# Side-chain preferences at a minibinder interface with PqqD

The starting design was a 90-residue helical minibinder modelled against coenzyme PQQ synthesis protein D (PqqD) from Brevibacillus. All structures and binding effects described here were computed rather than measured.

Target sequence: MMSPYQVNKDIFYDQNAEGIFVLTPEGQTILFEDEVACTLWTHICTKETITLEEMLKEISGKFNVNTENTMITNDIQMFLDELVRHRLLTT

Starting binder: SLNSSEEEIREQIRNMIGGKNPSPAKIIRMQIRLYPLAAAEVRAEGPDPKKEAQLQKLREQVEAALREVEKNPGNYPPKMRQRLKEVLRQ

Structure prediction before any mutation:
Amino acid sequence: MMSPYQVNKDIFYDQNAEGIFVLTPEGQTILFEDEVACTLWTHICTKETITLEEMLKEISGKFNVNTENTMITNDIQMFLDELVRHRLLTT
Amino acid sequence: SLNSSEEEIREQIRNMIGGKNPSPAKIIRMQIRLYPLAAAEVRAEGPDPKKEAQLQKLREQVEAALREVEKNPGNYPPKMRQRLKEVLRQ
């Protein structure tokens, strides 16, 4: 069904009151400012691998959302794809 | 927040994707914070060419930030030049 993503453990980042600042392997900067973004990134950092299903469980456990909602599923999928594009995750 | 509507949660997810662009001054402040932490991590761990390369890229960004602040000092807080110089001595 869904292939796991590998979490890149060689990422420099810093968390402060403004959010989480991440330096990608390509030298780009990403700032996670919103509570949802910070929650998802923090969860990802604790893992060697993740899946879309795991991410949906994490968001529904922290934020009262319906994980059967295909629109949220698509949003999370696009978020994971963006992390792959920035080499924060690999497939 | 934990009480945010589903629509608000979705918006937060989509906003992360768009690559929001903080001001140049905010980016430089973040680089000043991150460089010493990354350098300390590299020193604490054994040789790791990937992390050393990332640290070098970050150092080059701090050096470019110093050049930018020196070229356009009116666009930045007065002490930012000194902070950048201090960071680069590490």
């Amino acid at each position: 069904m869904m292939s796991p993503y590998q979490v890149n453990k060689d990422i420099f980042y810093d968390q402060n009151a403004e959010g989480i600042f991440v330096l990608t392997p390509e030298g780009q900067t990403i700032l996670f400012e919103d509570e949802v973004a910070c929650t998802l990134w923090t969860h990802i950092c604790t893992k060697e691998t993740i899946t879309l299903e795991e991410m949906l469980k994490e968001i529904s456990g922290k934020f009262n959302v319906n994980t059967e909602n295909t629109m949220i599923t698509n949003d999370i999928q696009m978020f994971l794809d963006e992390l792959v594009r920035h080499r924060l995750l690999t497939t | 927040s934990l009480n945010s509507s589903e629509e608000e949660i979705r918006e937060q997810i989509r906003n992360m994707i768009g690559g929001k662009n903080p001001s140049p001054a905010k980016i430089i402040r973040m680089q000043i914070r991150l460089y010493p932490l990354a350098a300390a991590e590299v020193r604490a761990e054994g040789p790791d060419p990937k992390k050393e390369a990332q640290l070098q890229k970050l150092r080059e960004q701090v050096e470019a930030a110093l050049r930018e602040v020196e070229k356009n000092p009116g666009n930045y807080p007065p002490k930012m030049r000194q902070r950048l110089k201090e960071v680069l001595r590490q």

Binder helix 1 lay against the target's helices, with I9, I13, M16 and I17 covering a hydrophobic surface that included target V36, F63 and F79. Helix 2 crossed the strands bearing target F12 and F21, while helix 3 ran beside target L23 and the adjoining turn. Each round tested one swap in the binder against the baseline, the best design up to that point.

## Helices 2 and 3 along the target's strands

When introduced in round 1, Q61H had no appreciable effect on predicted binding. Glutamine and histidine both hydrogen-bonded to the backbone of target G27, apparently filling the same role. The baseline kept Q61.

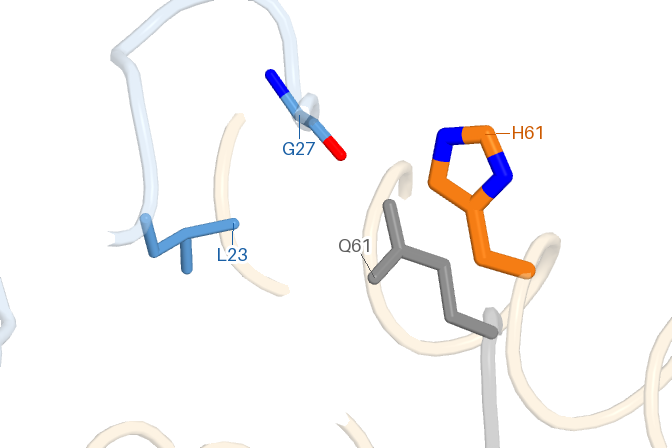
Q61H near target L23 and G27, with the old side chain in gray, the new one in orange and target residues in blue. Only one of the repeated predictions is pictured each time, with dashes for its possible hydrogen bonds; the text follows the consensus of the predictions, so the two can differ.

Round 2 examined Q54K, and modelled binding was greatly diminished. The glutamine had rested against target F12 and P25. Lysine exchanged these contacts for a hydrogen bond to the backbone of target D10, and binder V42 also lost contact with F12. Poorer coverage of that aromatic ring probably outweighed the new bond, and the swap was dropped.

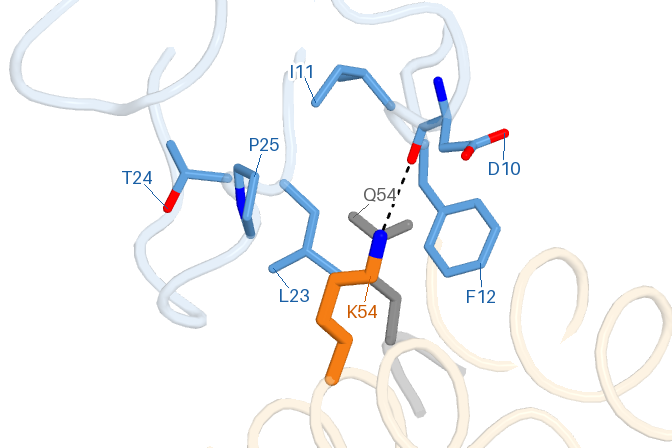
Q54K among target D10, F12, L23 and P25.

With L37R in round 3, computed binding held steady. Leucine had lain against target D14; arginine added a salt bridge to it and a hydrogen bond to the backbone of target Y13. Such polar bonds may only repay the cost of displacing water. L37 was retained.

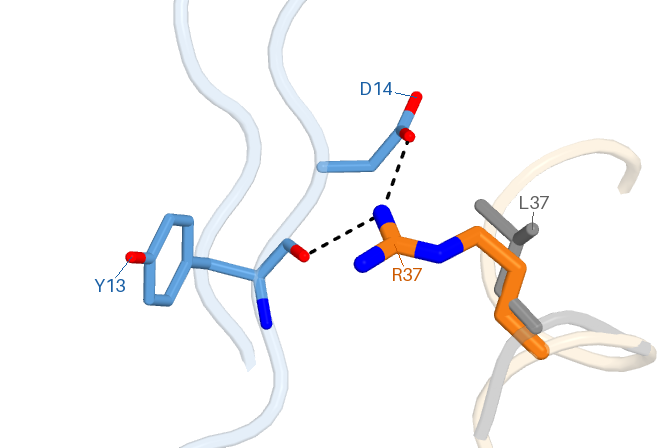
L37R beside target Y13 and D14.

## The start of helix 1

Introducing E6A in round 4 left predicted binding about the same. Glutamate had contacted target V65 and hydrogen-bonded to target N69 and the N66 backbone, whereas alanine only grazed target I72. Those bonds therefore seemed dispensable, although the baseline did not change.

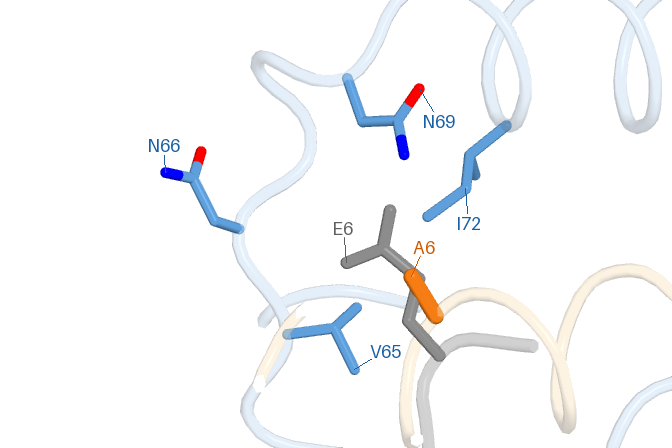
E6A with target V65, N66, N69 and I72.

Round 5 tested E6L, and modelled binding was essentially unaffected. Leucine replaced the glutamate's hydrogen bonds with nonpolar contact across target V65, T70 and I72. The exchange appeared even and was not kept.

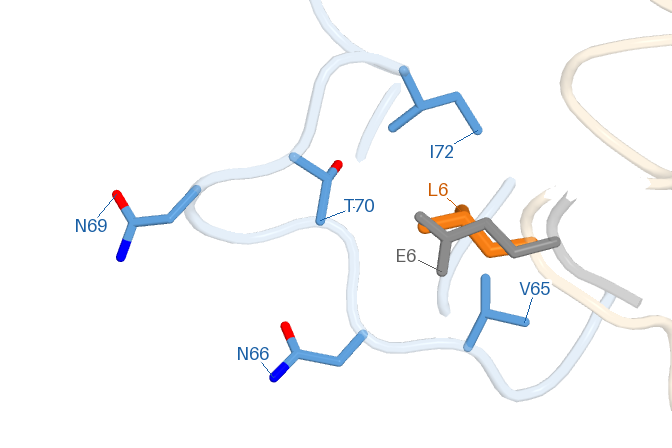
E6L near target V65, N69, T70 and I72.

With E6M in round 6, expected binding again stayed level. Methionine lay along target V65, N66 and I72 without the original hydrogen bonds. The position thus tolerated charged, small and larger hydrophobic residues alike, and E6 remained.

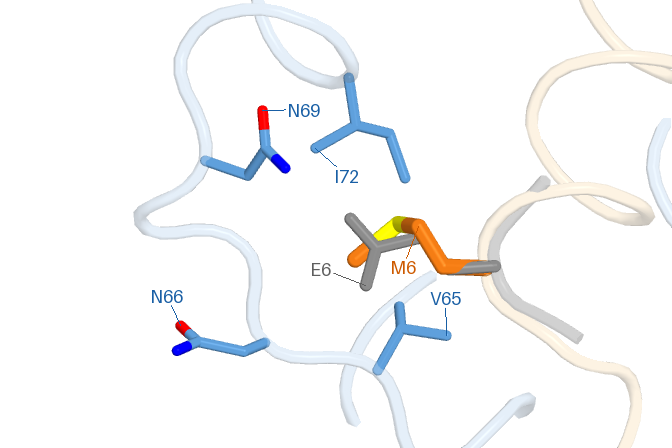
E6M alongside target V65, N66, N69 and I72.

## Acidic residues around the site

When placed in the binder in round 7, L37H made little predicted difference. Histidine only brushed target D14, which leucine had contacted more fully. Since arginine had also been neutral, this position probably contributed little. Leucine stayed.

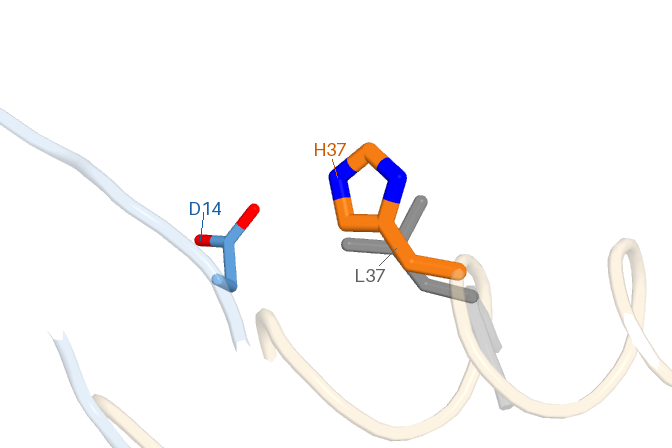
L37H next to target D14.

Round 8 examined S1A, which left computed binding much as before. The backbone hydrogen bond from binder S1 to target E35 disappeared, and alanine found no lasting partner. That bond had also vanished in several neutral rounds, suggesting a loosely held terminus. The swap was not adopted.

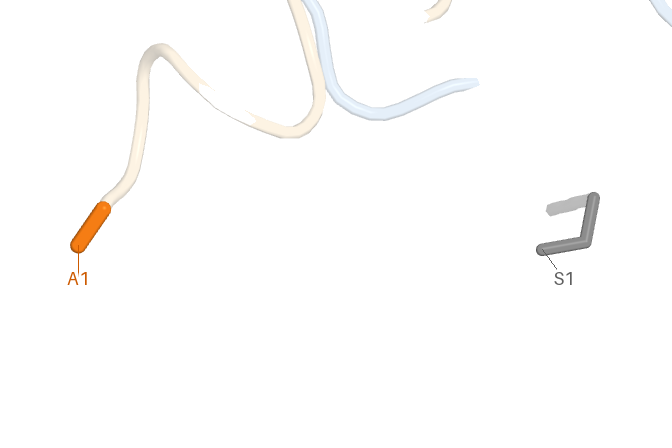
S1A, with the old binder overlaid on the new pose and no target residue near enough to draw.

With R29N in round 9, predicted binding held steady. The shorter, uncharged asparagine gave up arginine's salt bridge to target E18 and made no persistent contact. That ion pair seemed to matter little, and the starting design remained the baseline.

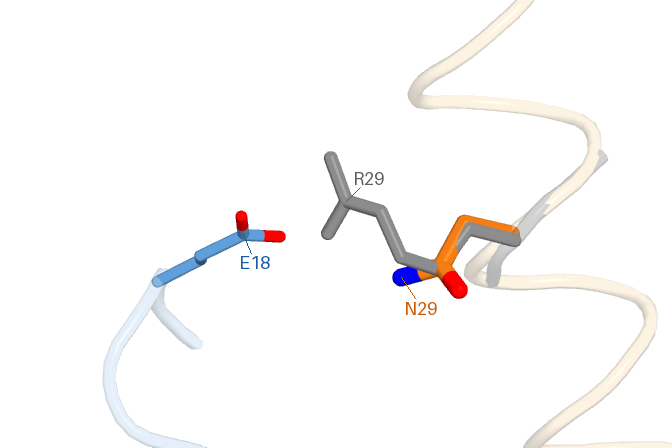
R29N opposite target E18.

When introduced in round 10, R14W impaired modelled binding. Arginine had formed a salt bridge with target D75, whereas tryptophan leaned on target M78. Losing the charge pairing may have been responsible, but contacts also shifted along helix 2, where binder L34 parted from target F12 and Y13. R14 was kept.

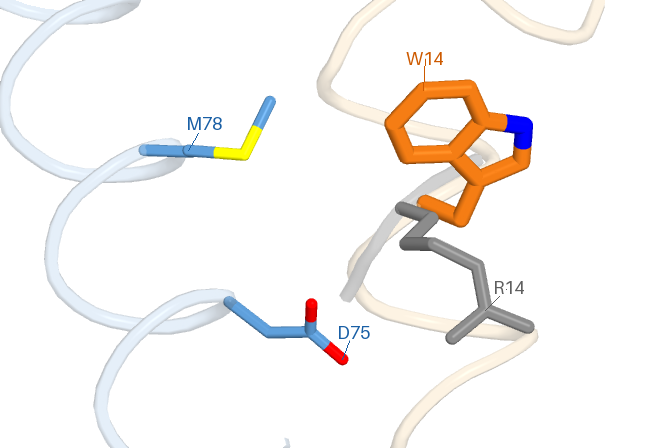
R14W with target D75 and M78.

## Helix 2 over target F21 and F12

Round 11 tested M30Q, and predicted binding was enhanced. Glutamine preserved methionine's contact with target F21 and added hydrogen bonds to target N16 and E18. An amide of similar length plausibly suited this boundary between aromatic and polar surfaces. The variant became the baseline.

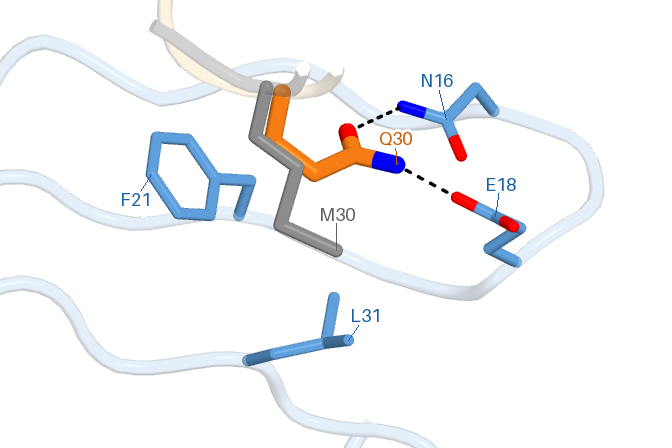
M30Q among target N16, E18, F21 and L31.

With V42I in round 12, computed binding improved. Both residues touched target F12, and isoleucine's extra carbon may have fitted the ring more snugly. Other contacts moved too, with binder Q30 reaching target L31, so the benefit need not have been wholly local. The baseline now carried M30Q+V42I.

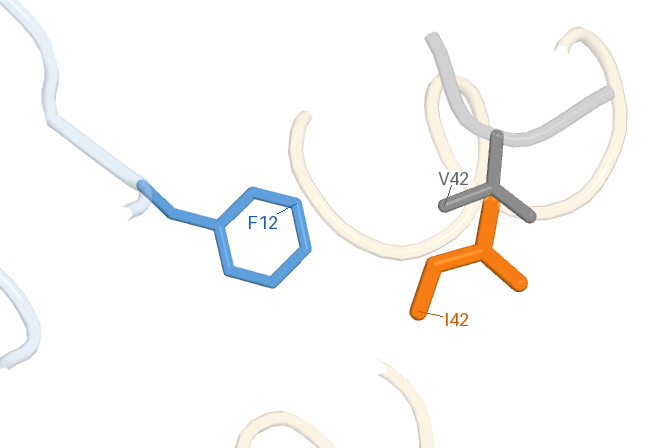
V42I against target F12.

Introducing Q30S in round 13 impaired expected binding. Serine still touched target F21 but lacked glutamine's contact with target L31 and its hydrogen bonds to N16 and E18. Taken with the methionine result, this suggested that the position needed both reach and polarity. Q30 stayed.

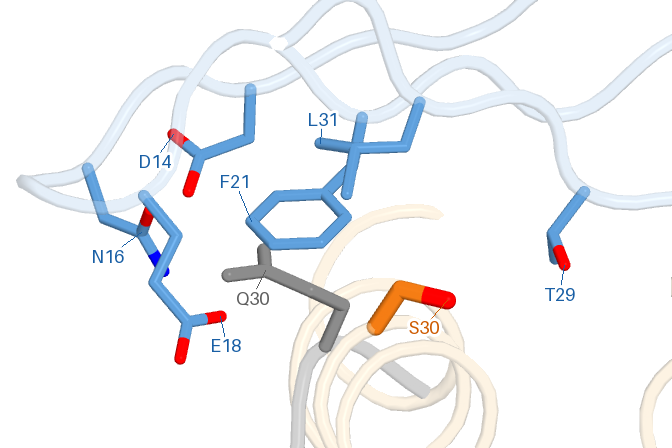
Q30S near target N16, E18, F21 and L31.

## Around target F63 and V36

Round 14 examined S4L, which strengthened modelled binding. Serine, in the binder's N-terminal loop, had made no consistent contact, while leucine settled against target F63. This probably extended the hydrophobic patch already engaged by binder I9. The swap joined the baseline.

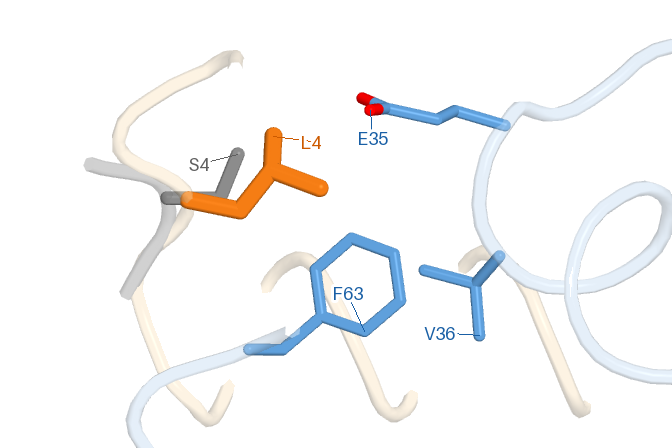
S4L with target E35, V36 and F63.

With Q12M in round 15, predicted binding weakened sharply. Methionine remained against target D34 and V36 but could not reproduce glutamine's hydrogen bonds to the backbone of target E35 and V36. Backbone groups near the start of a helix often lack internal partners, so covering them without bonding was probably costly. Q12 was retained.

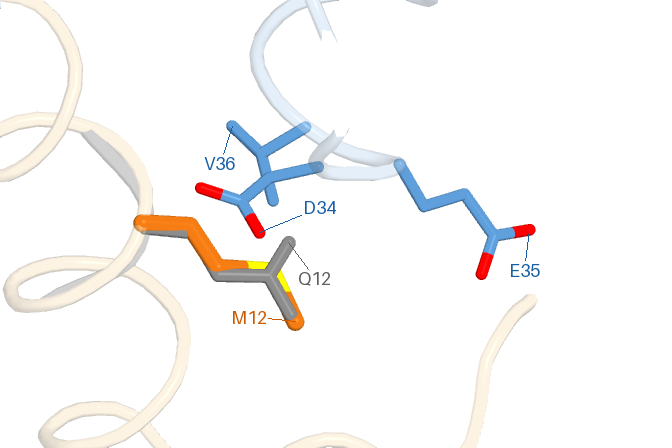
Q12M beside target D34, E35 and V36.

## Near target D14 and the C-terminal helix

When introduced in round 16, R33N reduced computed binding. Arginine had formed a salt bridge with target D14 and rested against target N16; asparagine only skimmed the latter. Unlike the ion pair at binder position 29, this one appeared to matter, and the swap was discarded.

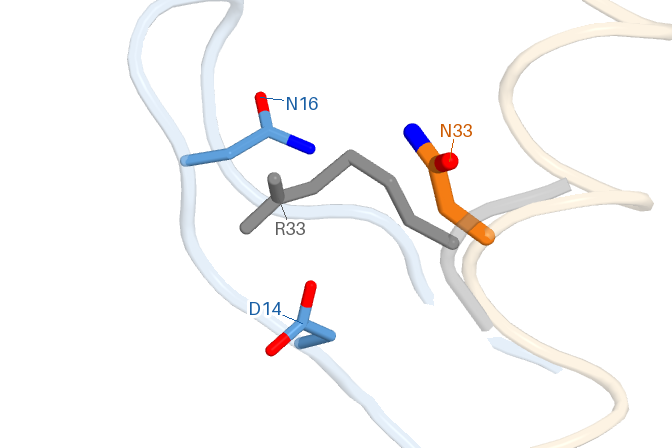
R33N facing target D14 and N16.

Round 17 tested I17F, and predicted binding was largely unaffected. Isoleucine had contacted target M78 and F79, whereas phenylalanine met target I30, F32, E82, L83 and H86. Losses elsewhere, including the contact between binder L4 and target F63, may have offset this broader footprint. The baseline kept I17.

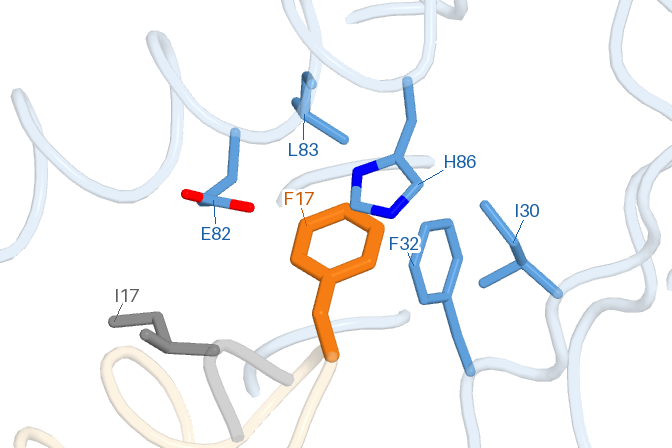
I17F with target I30, F32, E82, L83 and H86, the old binder overlaid on the new pose.

## The interface as a whole

The best design overall carried S4L+M30Q+V42I. It was predicted to bind far better than the start, and its interface was modelled with confidence.

Final binder: SLNLSEEEIREQIRNMIGGKNPSPAKIIRQQIRLYPLAAAEIRAEGPDPKKEAQLQKLREQVEAALREVEKNPGNYPPKMRQRLKEVLRQ

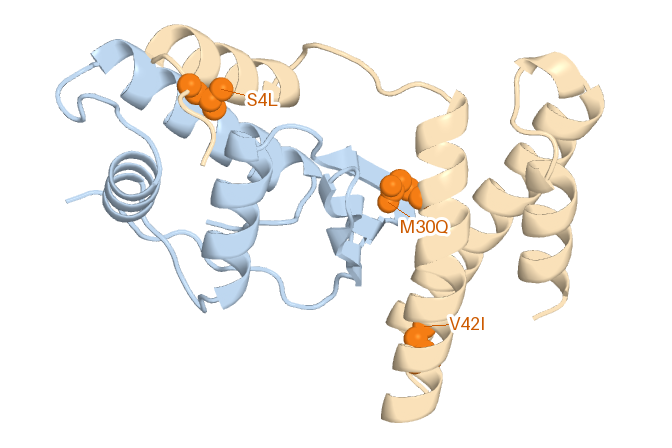
The final complex, with the target in pale blue, the binder in pale orange and the side chains changed by S4L+M30Q+V42I as orange spheres.

The predictions favored a binder that covered the target's aromatic residues while satisfying nearby polar groups. Leucine was preferred at binder position 4, against target F63, and isoleucine at 42, against target F12. Glutamine was favored at binder position 12 for bonding to the target backbone, at 30 for reaching target N16 and E18, and at 54 for lying against target F12 and P25. Arginine was preferred at 14 and 33, facing target D75 and D14 respectively. Binder I9, I13, M16 and L34 supplied further hydrophobic contact but were never varied.

Binder positions 1, 6, 17, 29, 37 and 61 tolerated the swaps tried, even when contacts were gained or lost. The predictions argued against shortening the side chains at 30 and 33, against tryptophan at 14 and, most strongly, against replacing glutamine with methionine at 12 or lysine at 54.